Biochemist: A phenylalanine on a loop of ThiS, a thiamine biosynthesis protein from Cellulophaga, lies against several heavy-chain residues of our antibody Fv.

The target is: MISIVVNEKRMGIEENSNVIHLLNHLKATQDGIAVAINSMVISKDFWKYEILFENDVVLIIKATQGG

The starting Fv is: VH: EVQLQQSGAELVKAGASVKLSCPASGLTSTFLIGHWVKQRPEQGLEWIGRIRLRFGTTKFDPKFQGKATITADTSSNTAYLQLSSLTSEDTAVYYCARLDPYDPTYWGQGTTLTVSS VL: DIQMTQSSSSFSVSLGDRVTITCKATEDISGRLAWYQQKPGSAPRLLISGATTLQTGVPSRFSGSGSGKDYTLSITSLQTEDVATYYCQQFKTSTYTFGGGTKLEIK

The two are predicted to dock like this:
């Protein structure tokens, strides 16, 4: 288990989890969102490769629909 | 056509330090996490640690804490392994590799380090 | 730390044999296990990931199975090119560990 911060809330996840595993754990849609780790946006093409590390600061931002 | 082209063989005196390099070529975006693995002559594989090139963040096997330092240069897509206070126990082949479970696996050819007294 | 034990360090085998190599973890690793083949003078080669997933270019005579703490690599109808040392490796935790290896030797 590692400890990370997601949208300002600390949580635990399994070690060697990637961004896809995190989104599935949170039951978040993969469409219409952006993900940043430690202030760097991680493109969707790399979510399945981006392994999360202890104390990563993750920001998940939903895109606005309807606009 | 991703290649991990490790630096050449080293012969180094006990007590010294050495820095081994692992530049990746072919696809710069595919070398996100670099791993280092030690193999002593006629012995098994030992994982040393890994580095997340994007952020410089490392994780080590506890038995290599204080012995090994792993760094990276993202502009050259290169991972480095530095070993300090060398002893005969450090004589081994050192592999760099991409071993993450959700990426294609690549291994470098290995760098032979011989520590002389 | 999760320790990985391969109970046999070597097997004497004959061509055409069915060979089973075992690997035991000290904790449940939930199938987060890889198998590597290594021939003298060469880097290891990934054969199987996720305990059961055969990698591209690996002959179908190789298969992986197991769960929890207990995992196996099977080779049906052993070929001369299969003479090598085989390692298991867990990736359940961020501190990876390898088994001690199992060397296949032709009788």
């Amino acid at each position: 288990m590692i400890s990370i911060v997601v949208n300002e809330k600390r949580m635990g996840i399994e070690e060697n989890s990637n961004v896809i595993h995190l989104l599935n754990h949170l039951k978040a849609t993969q469409d219409g969102i952006a993900v940043a780790i430690n202030s760097m946006v991680i493109s969707k093409d790399f979510w399945k490769y981006e392994i999360l590390f202890e104390n990563d600061v993750v920001l998940i931002i939903k895109a606005t629909q309807g606009g | 056509e991703v290649q991990l082209q490790q630096s050449g063989a080293e012969l180094v005196k006990a007590g010294a330090s050495v820095k081994l390099s692992c530049p990746a070529s072919g696809l710069t975006s595919t070398f996100l996490i670099g791993h280092w693995v030690k193999q002593r002559p006629e012995q098994g594989l030992e994982w040393i640690g890994r580095i997340r090139l994007r952020f410089g963040t490392t994780k080590f096997d506890p038995k290599f804490q204080g012995k090994a330092t792993i760094t990276a240069d993202t502009s050259s897509n290169t991972a480095y392994l530095q070993l300090s206070s060398l002893t005969s126990e450090d004589t081994a082949v050192y592999y760099c590799a991409r071993l993450d479970p959700y990426d294609p696996t690549y291994w470098g050819q290995g760098t032979t380090l011989t520590v002389s007294s | 730390d999760i320790q990985m034990t391969q109970s046999s360090s070597s097997f004497s085998v004959s061509l055409g044999d069915r060979v089973t190599i075992t690997c035991k973890a000290t904790e449940d690793i939930s199938g987060r296990l890889a198998w590597y083949q290594q021939k003298p003078g060469s880097a290891p080669r990934l054969l199987i990931s996720g305990a059961t997933t055969l990698q591209t270019g690996v002959p179908s005579r190789f298969s992986g199975s197991g769960s929890g703490k207990d995992y196996t690599l099977s080779i049906t109808s052993l070929q001369t090119e299969d003479v090598a040392t085989y390692y298991c490796q867990q990736f359940k935790t961020s501190t990876y560990t390898f088994g001690g290896g199992t060397k296949l030797e032709i009788k």

Structural biologist: All structures and binding effects here are predictions, not experimental findings. Numbering is sequential along each chain. Antibody residues are marked heavy or light; the rest, like that Phe53, are the target's. Each trial builds on, and is compared with, the best design so far.

Biochemist: First comes heavy L32Y/F55K. The leucine contacts Tyr49; the phenylalanine covers Ile37, Asn38 and Met40. Is this an improvement?

Structural biologist: No, a predicted regression. No reliable pose emerges, so contacts cannot explain it.

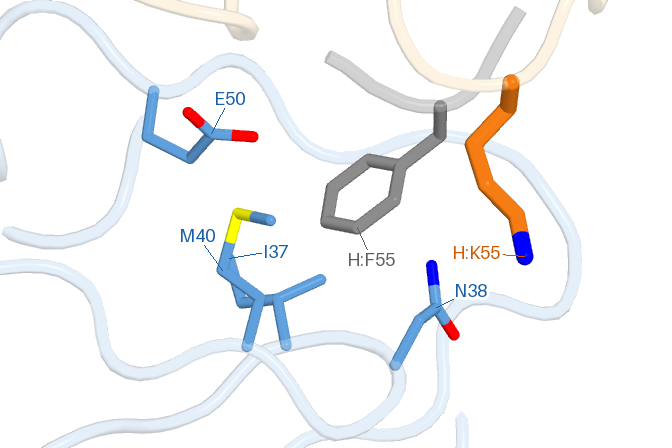
Heavy F55K near Ile37, Asn38 and Met40, with old side chain gray, new orange and target residues blue. Each close-up shows one of several predicted models, with close polar atoms joined by dashes; the text counts only contacts that most of the models share.

Biochemist: Next, heavy R52P/R54F. Heavy Arg52 pairs with Glu50 and Asp56, hydrogen-bonds to Ile51's backbone and rests on Phe53. Heavy Arg54 meets Met40, Ile42 and Glu50. Is binding stronger?

Structural biologist: No, predicted binding weakens greatly. The pose is uncertain, but neither replacement can form salt bridges with those acids.

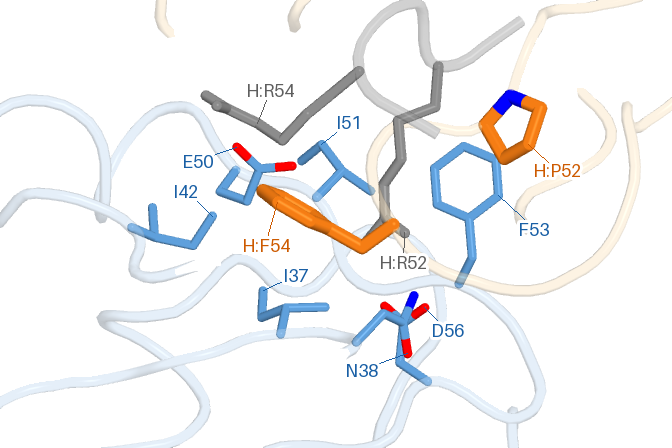
Heavy R52P/R54F laid onto the earlier pose, near Glu50, Phe53 and Asp56.

Biochemist: Heavy L32F/I33T changes the leucine on Tyr49 and an isoleucine on Ile51 and Phe53. Which way does binding move?

Structural biologist: Upward in the prediction, so both are kept. The phenylalanine finds no stable contact and the threonine only grazes Ile51, leaving the gain unexplained.

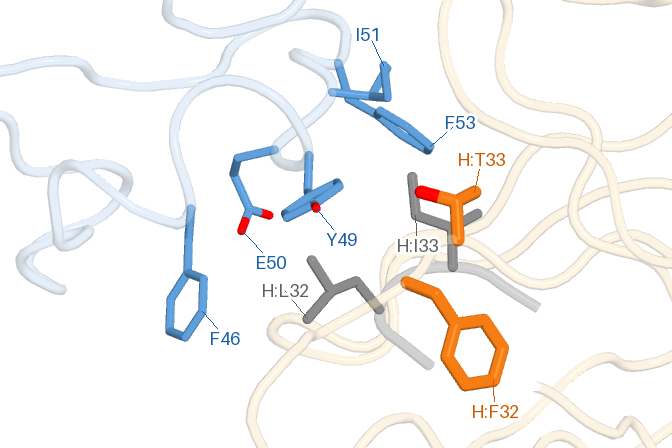
Heavy L32F/I33T near Tyr49, Ile51 and Phe53.

Biochemist: In heavy T28V/D100L, the threonine has no lasting contact and the aspartate, in CDR-H3, lies against Ile51. How does recognition change?

Structural biologist: Modelled recognition worsens. The valine reaches Phe46, but the leucine holds nothing, and contacts with Ile42 and His21 disappear elsewhere, perhaps outweighing that addition.

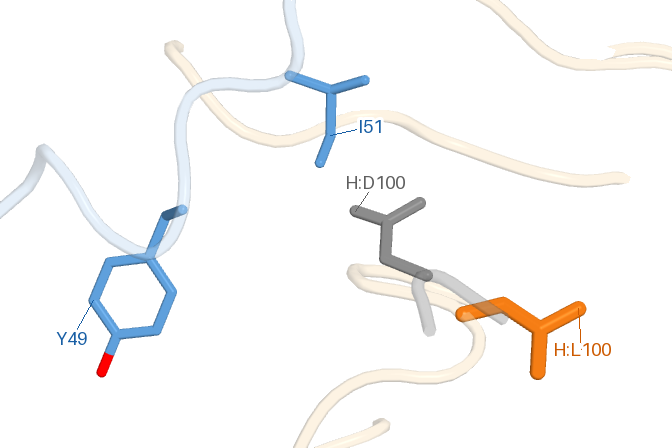
Heavy D100L near Tyr49 and Ile51.

Biochemist: Heavy T57Q/P104T replaces a threonine on Phe53 and a proline without steady contact. Briefly, the effect on binding?

Structural biologist: It improves in the model, and both carry forward. The glutamine stays on Phe53 and the new threonine remains free. Heavy Arg52 regains a Glu50 salt bridge lost with heavy L32F/I33T, so the benefit may be indirect.

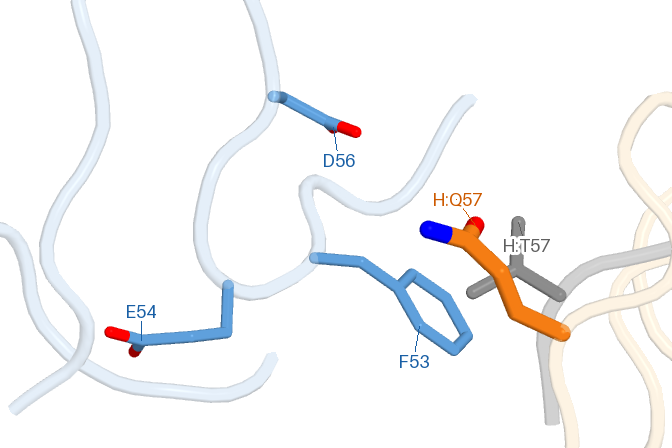
Heavy T57Q near Phe53, Glu54 and Asp56.

Biochemist: Heavy R52S/P101I changes the arginine bridging Glu50 and Asp56 and a proline against Ile51. Is that an improvement?

Structural biologist: No, a large predicted regression. The serine keeps only Phe53, and the isoleucine leaves Ile51. Losing the arginine's charge and reach probably matters.

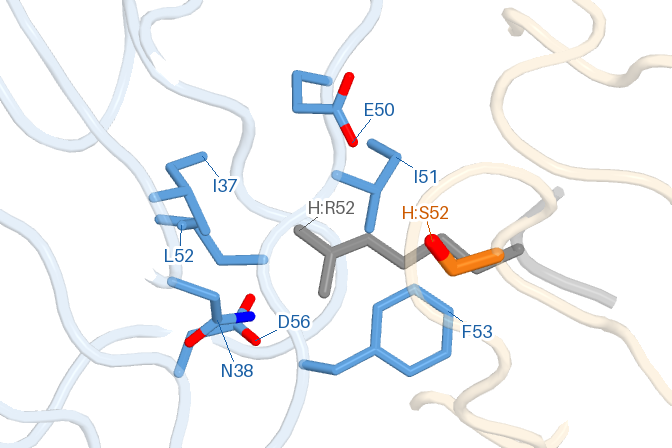
Heavy R52S near Glu50, Phe53 and Asp56.

Biochemist: With heavy T30S/D100E, the threonine brushes Phe46, and the aspartate now brushes Lys48 and Tyr49. Does binding strengthen?

Structural biologist: No, predicted binding roughly matches, so neither is kept. The serine is free and the glutamate skims Ile51: conservative replacements, seemingly with little at stake.

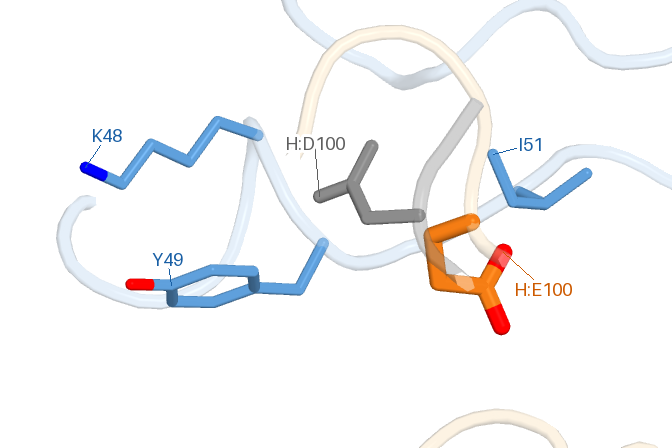
Heavy D100E near Lys48, Tyr49 and Ile51.

Biochemist: In light R32Y/F91M, the arginine grazes Glu14 and the phenylalanine's backbone hydrogen-bonds to Asn16. Which direction?

Structural biologist: No clear computed change, and neither is adopted. The tyrosine makes no lasting contact. The methionine preserves the bond, presumably because it needs only backbone.

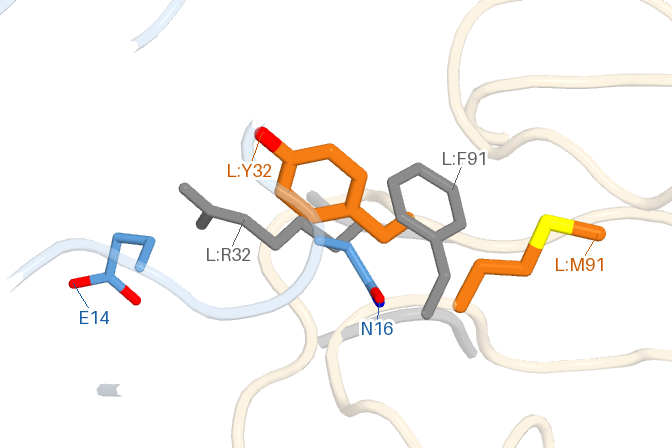
Light R32Y/F91M near Glu14 and Asn16.

Biochemist: Heavy R50I/R54L replaces one arginine hydrogen-bonded to Asn16 and another spanning Met40, Ile42 and Glu50. What happens to recognition?

Structural biologist: It is predicted to worsen. The isoleucine just reaches Phe53; the leucine retains only Met40. These hydrocarbon side chains cannot supply the hydrogen bond or salt bridge, a likely cost.

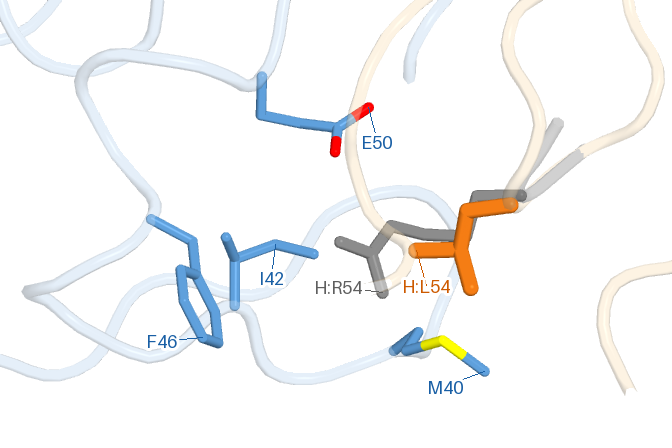
Heavy R54L near Met40, Ile42 and Glu50.

Biochemist: Now heavy F32V/R52W. The phenylalanine by now sits against Phe46 and Tyr49, while the arginine bridges Glu50 and Asp56. And binding?

Structural biologist: Severely impaired, by prediction. The valine merely grazes Glu50. Tryptophan keeps Phe53 and the Ile51 backbone bond but no salt bridges, suggesting that bulk cannot substitute for charge, though the lost aromatic packing may count too.

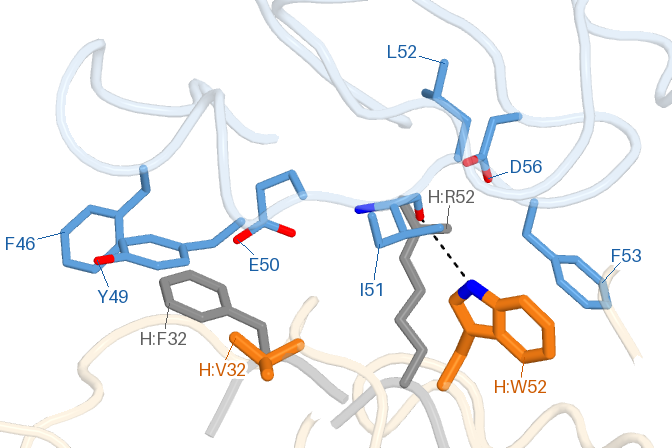
Heavy F32V/R52W near Phe46, Tyr49, Glu50 and Asp56.

Biochemist: Heavy R50W/light T93H changes two hydrogen-bond partners of Asn16, the threonine using its backbone. Any improvement?

Structural biologist: No, a large modelled regression. The histidine keeps its backbone bond and touches Glu15. The tryptophan gives up Asn16 for Phe53, which heavy Gln57 loses, possibly through crowding.

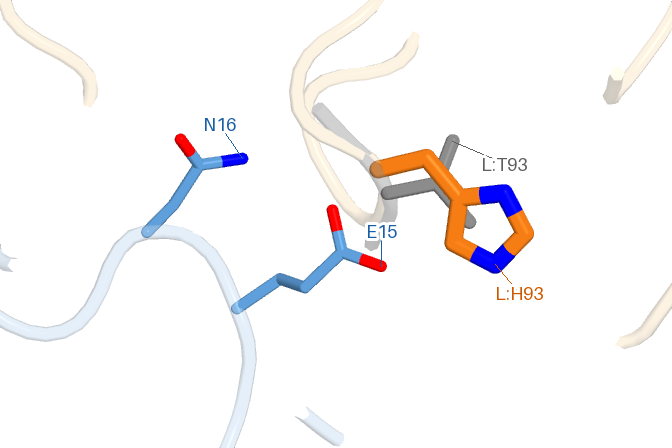
Light T93H near Glu15 and Asn16.

Biochemist: Heavy D100L/light T93R replaces the aspartate skimming Lys48 and Tyr49 and that same threonine on Asn16. Does it bind more strongly?

Structural biologist: Yes, stronger binding is predicted, and both are kept. The leucine nestles against Tyr49 and Ile51; the arginine retains the backbone bond and pairs with Glu15. Both look complementary, though neither is tested alone. The same leucine made no steady contact earlier, so context appears to matter.

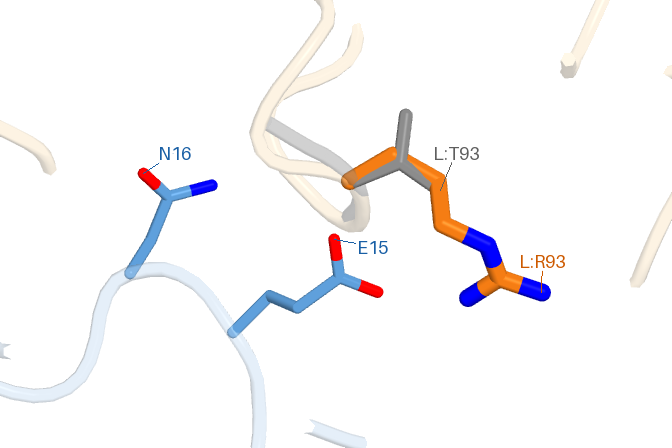
Light T93R near Glu15 and Asn16.

Biochemist: Heavy F55E/Q57L changes the ring over Ile37, Asn38 and Met40 and the glutamine on Phe53. Up or down?

Structural biologist: Down, in the model. The leucine stays on Phe53. The glutamate hydrogen-bonds to Asn38 but abandons the hydrophobic packing and approaches Asp56, which probably repels it.

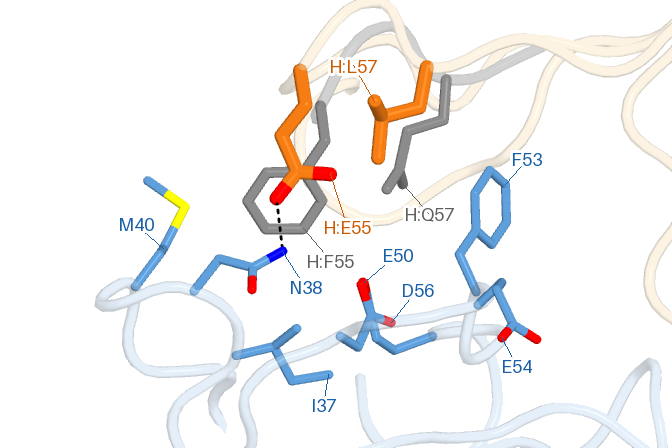
Heavy F55E/Q57L near Asn38, Met40, Phe53 and Asp56.

Biochemist: In heavy F32M/K59A, the phenylalanine contacts Phe46 and Tyr49, and the lysine brushes Phe53. How does recognition fare?

Structural biologist: Computed recognition worsens. The methionine holds only Tyr49, the alanine nothing, and contacts with Ile37, Ile42 and Ile51 fall away elsewhere. A flexible chain may brace this region less well than a ring.

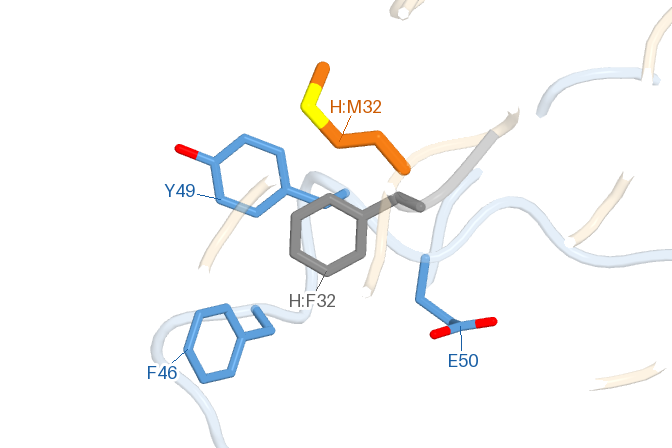
Heavy F32M near Phe46 and Tyr49.

Biochemist: Heavy F32L/light K92I replaces that ring on Phe46 and Tyr49 and a lysine skimming Glu14, Glu15 and Asn16. The effect?

Structural biologist: Predicted binding is greatly impaired. The leucine loses both aromatics, the isoleucine lies on Glu15, the pose shifts, and heavy Arg50 releases Asn16. Losing either the ring or the charge beside those acids could be responsible.

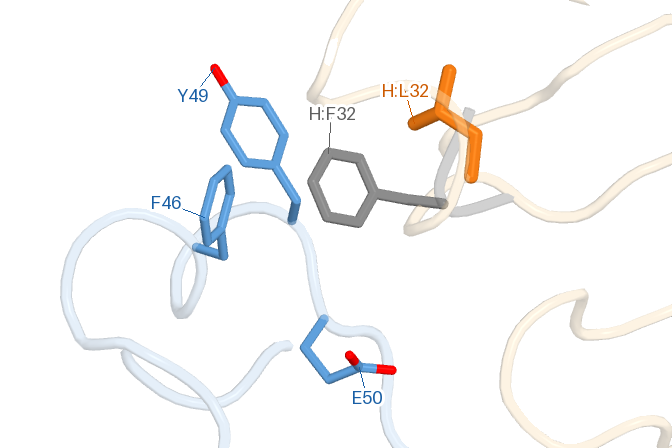
Heavy F32L near Phe46 and Tyr49.

Biochemist: With heavy F55Q/light Y96V, the phenylalanine covers Ile37, Asn38 and Met40, and the tyrosine grazes Asn16. Is this better?

Structural biologist: No, a predicted regression. The valine has no stable contact. The glutamine hydrogen-bonds to Asn38 but loses Ile37 and Met40, so even a neutral polar group seems a poor exchange.

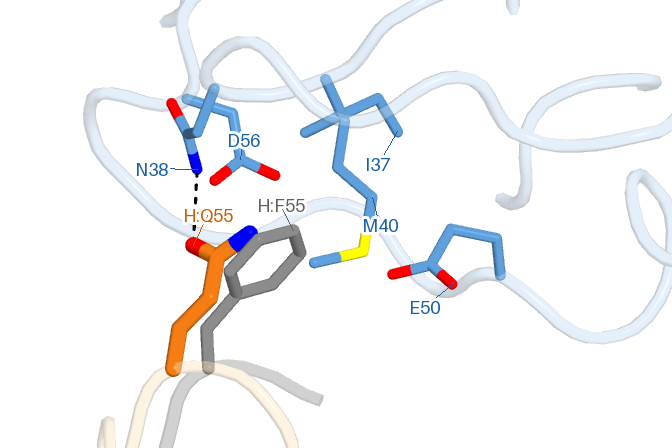
Heavy F55Q near Ile37, Asn38 and Met40.

Biochemist: Light F91E/Y96G changes the phenylalanine whose backbone bonds to Asn16 and the tyrosine brushing it. Stronger binding?

Structural biologist: No, modelled binding weakens sharply. The backbone bond survives and the glycine touches nothing, so contacts explain little. Methionine was tolerated at light 91; perhaps a charge there, or the missing tyrosine, unsettles the loop.

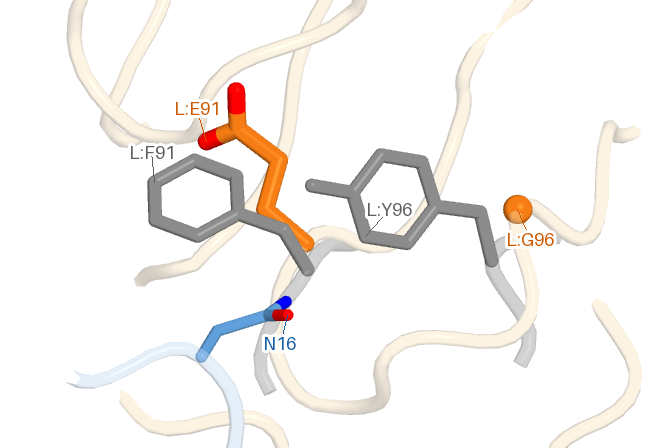
Light F91E/Y96G near Asn16.

Biochemist: Which design is best overall?

Structural biologist: The one carrying heavy L32F/I33T/T57Q/D100L/P104T and light T93R. It is predicted to bind far better than the start, with a confidently modelled interface.

Its sequence is: VH: EVQLQQSGAELVKAGASVKLSCPASGLTSTFFTGHWVKQRPEQGLEWIGRIRLRFGQTKFDPKFQGKATITADTSSNTAYLQLSSLTSEDTAVYYCARLLPYDTTYWGQGTTLTVSS VL: DIQMTQSSSSFSVSLGDRVTITCKATEDISGRLAWYQQKPGSAPRLLISGATTLQTGVPSRFSGSGSGKDYTLSITSLQTEDVATYYCQQFKRSTYTFGGGTKLEIK

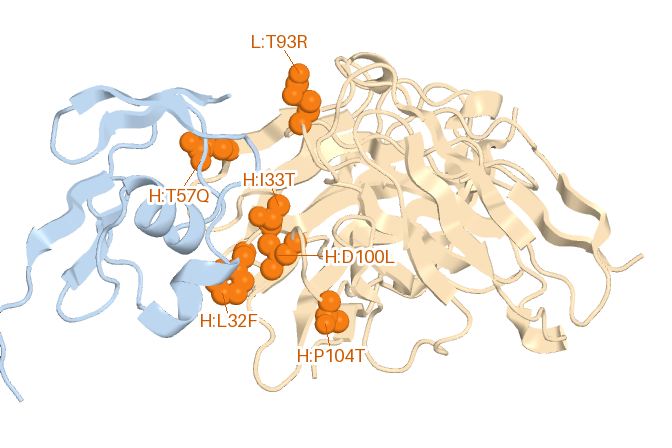
The final complex, target pale blue and binder pale orange, with side chains that differ from the start as orange spheres.

Biochemist: What does this target want from a binder?

Structural biologist: The predictions favor arginines at heavy 52 and 54 facing Glu50, the former also reaching Asp56, and at heavy 50 for Asn16. They favor phenylalanine at heavy 55 over Ile37 and Met40, and at heavy 32 against Phe46 and Tyr49. In the final setting, heavy Leu100 suits Tyr49 and Ile51, heavy Gln57 rests on Phe53, and light Arg93 complements Glu15, while light-chain backbone holds Glu15 and Asn16.

They disfavor removing those heavy-chain arginines, especially Arg52, polar replacements at heavy 55, nonaromatic ones at heavy 32, and pairing an acid at light 91 with glycine at light 96. Since replacements always come in pairs, each individual preference remains an inference.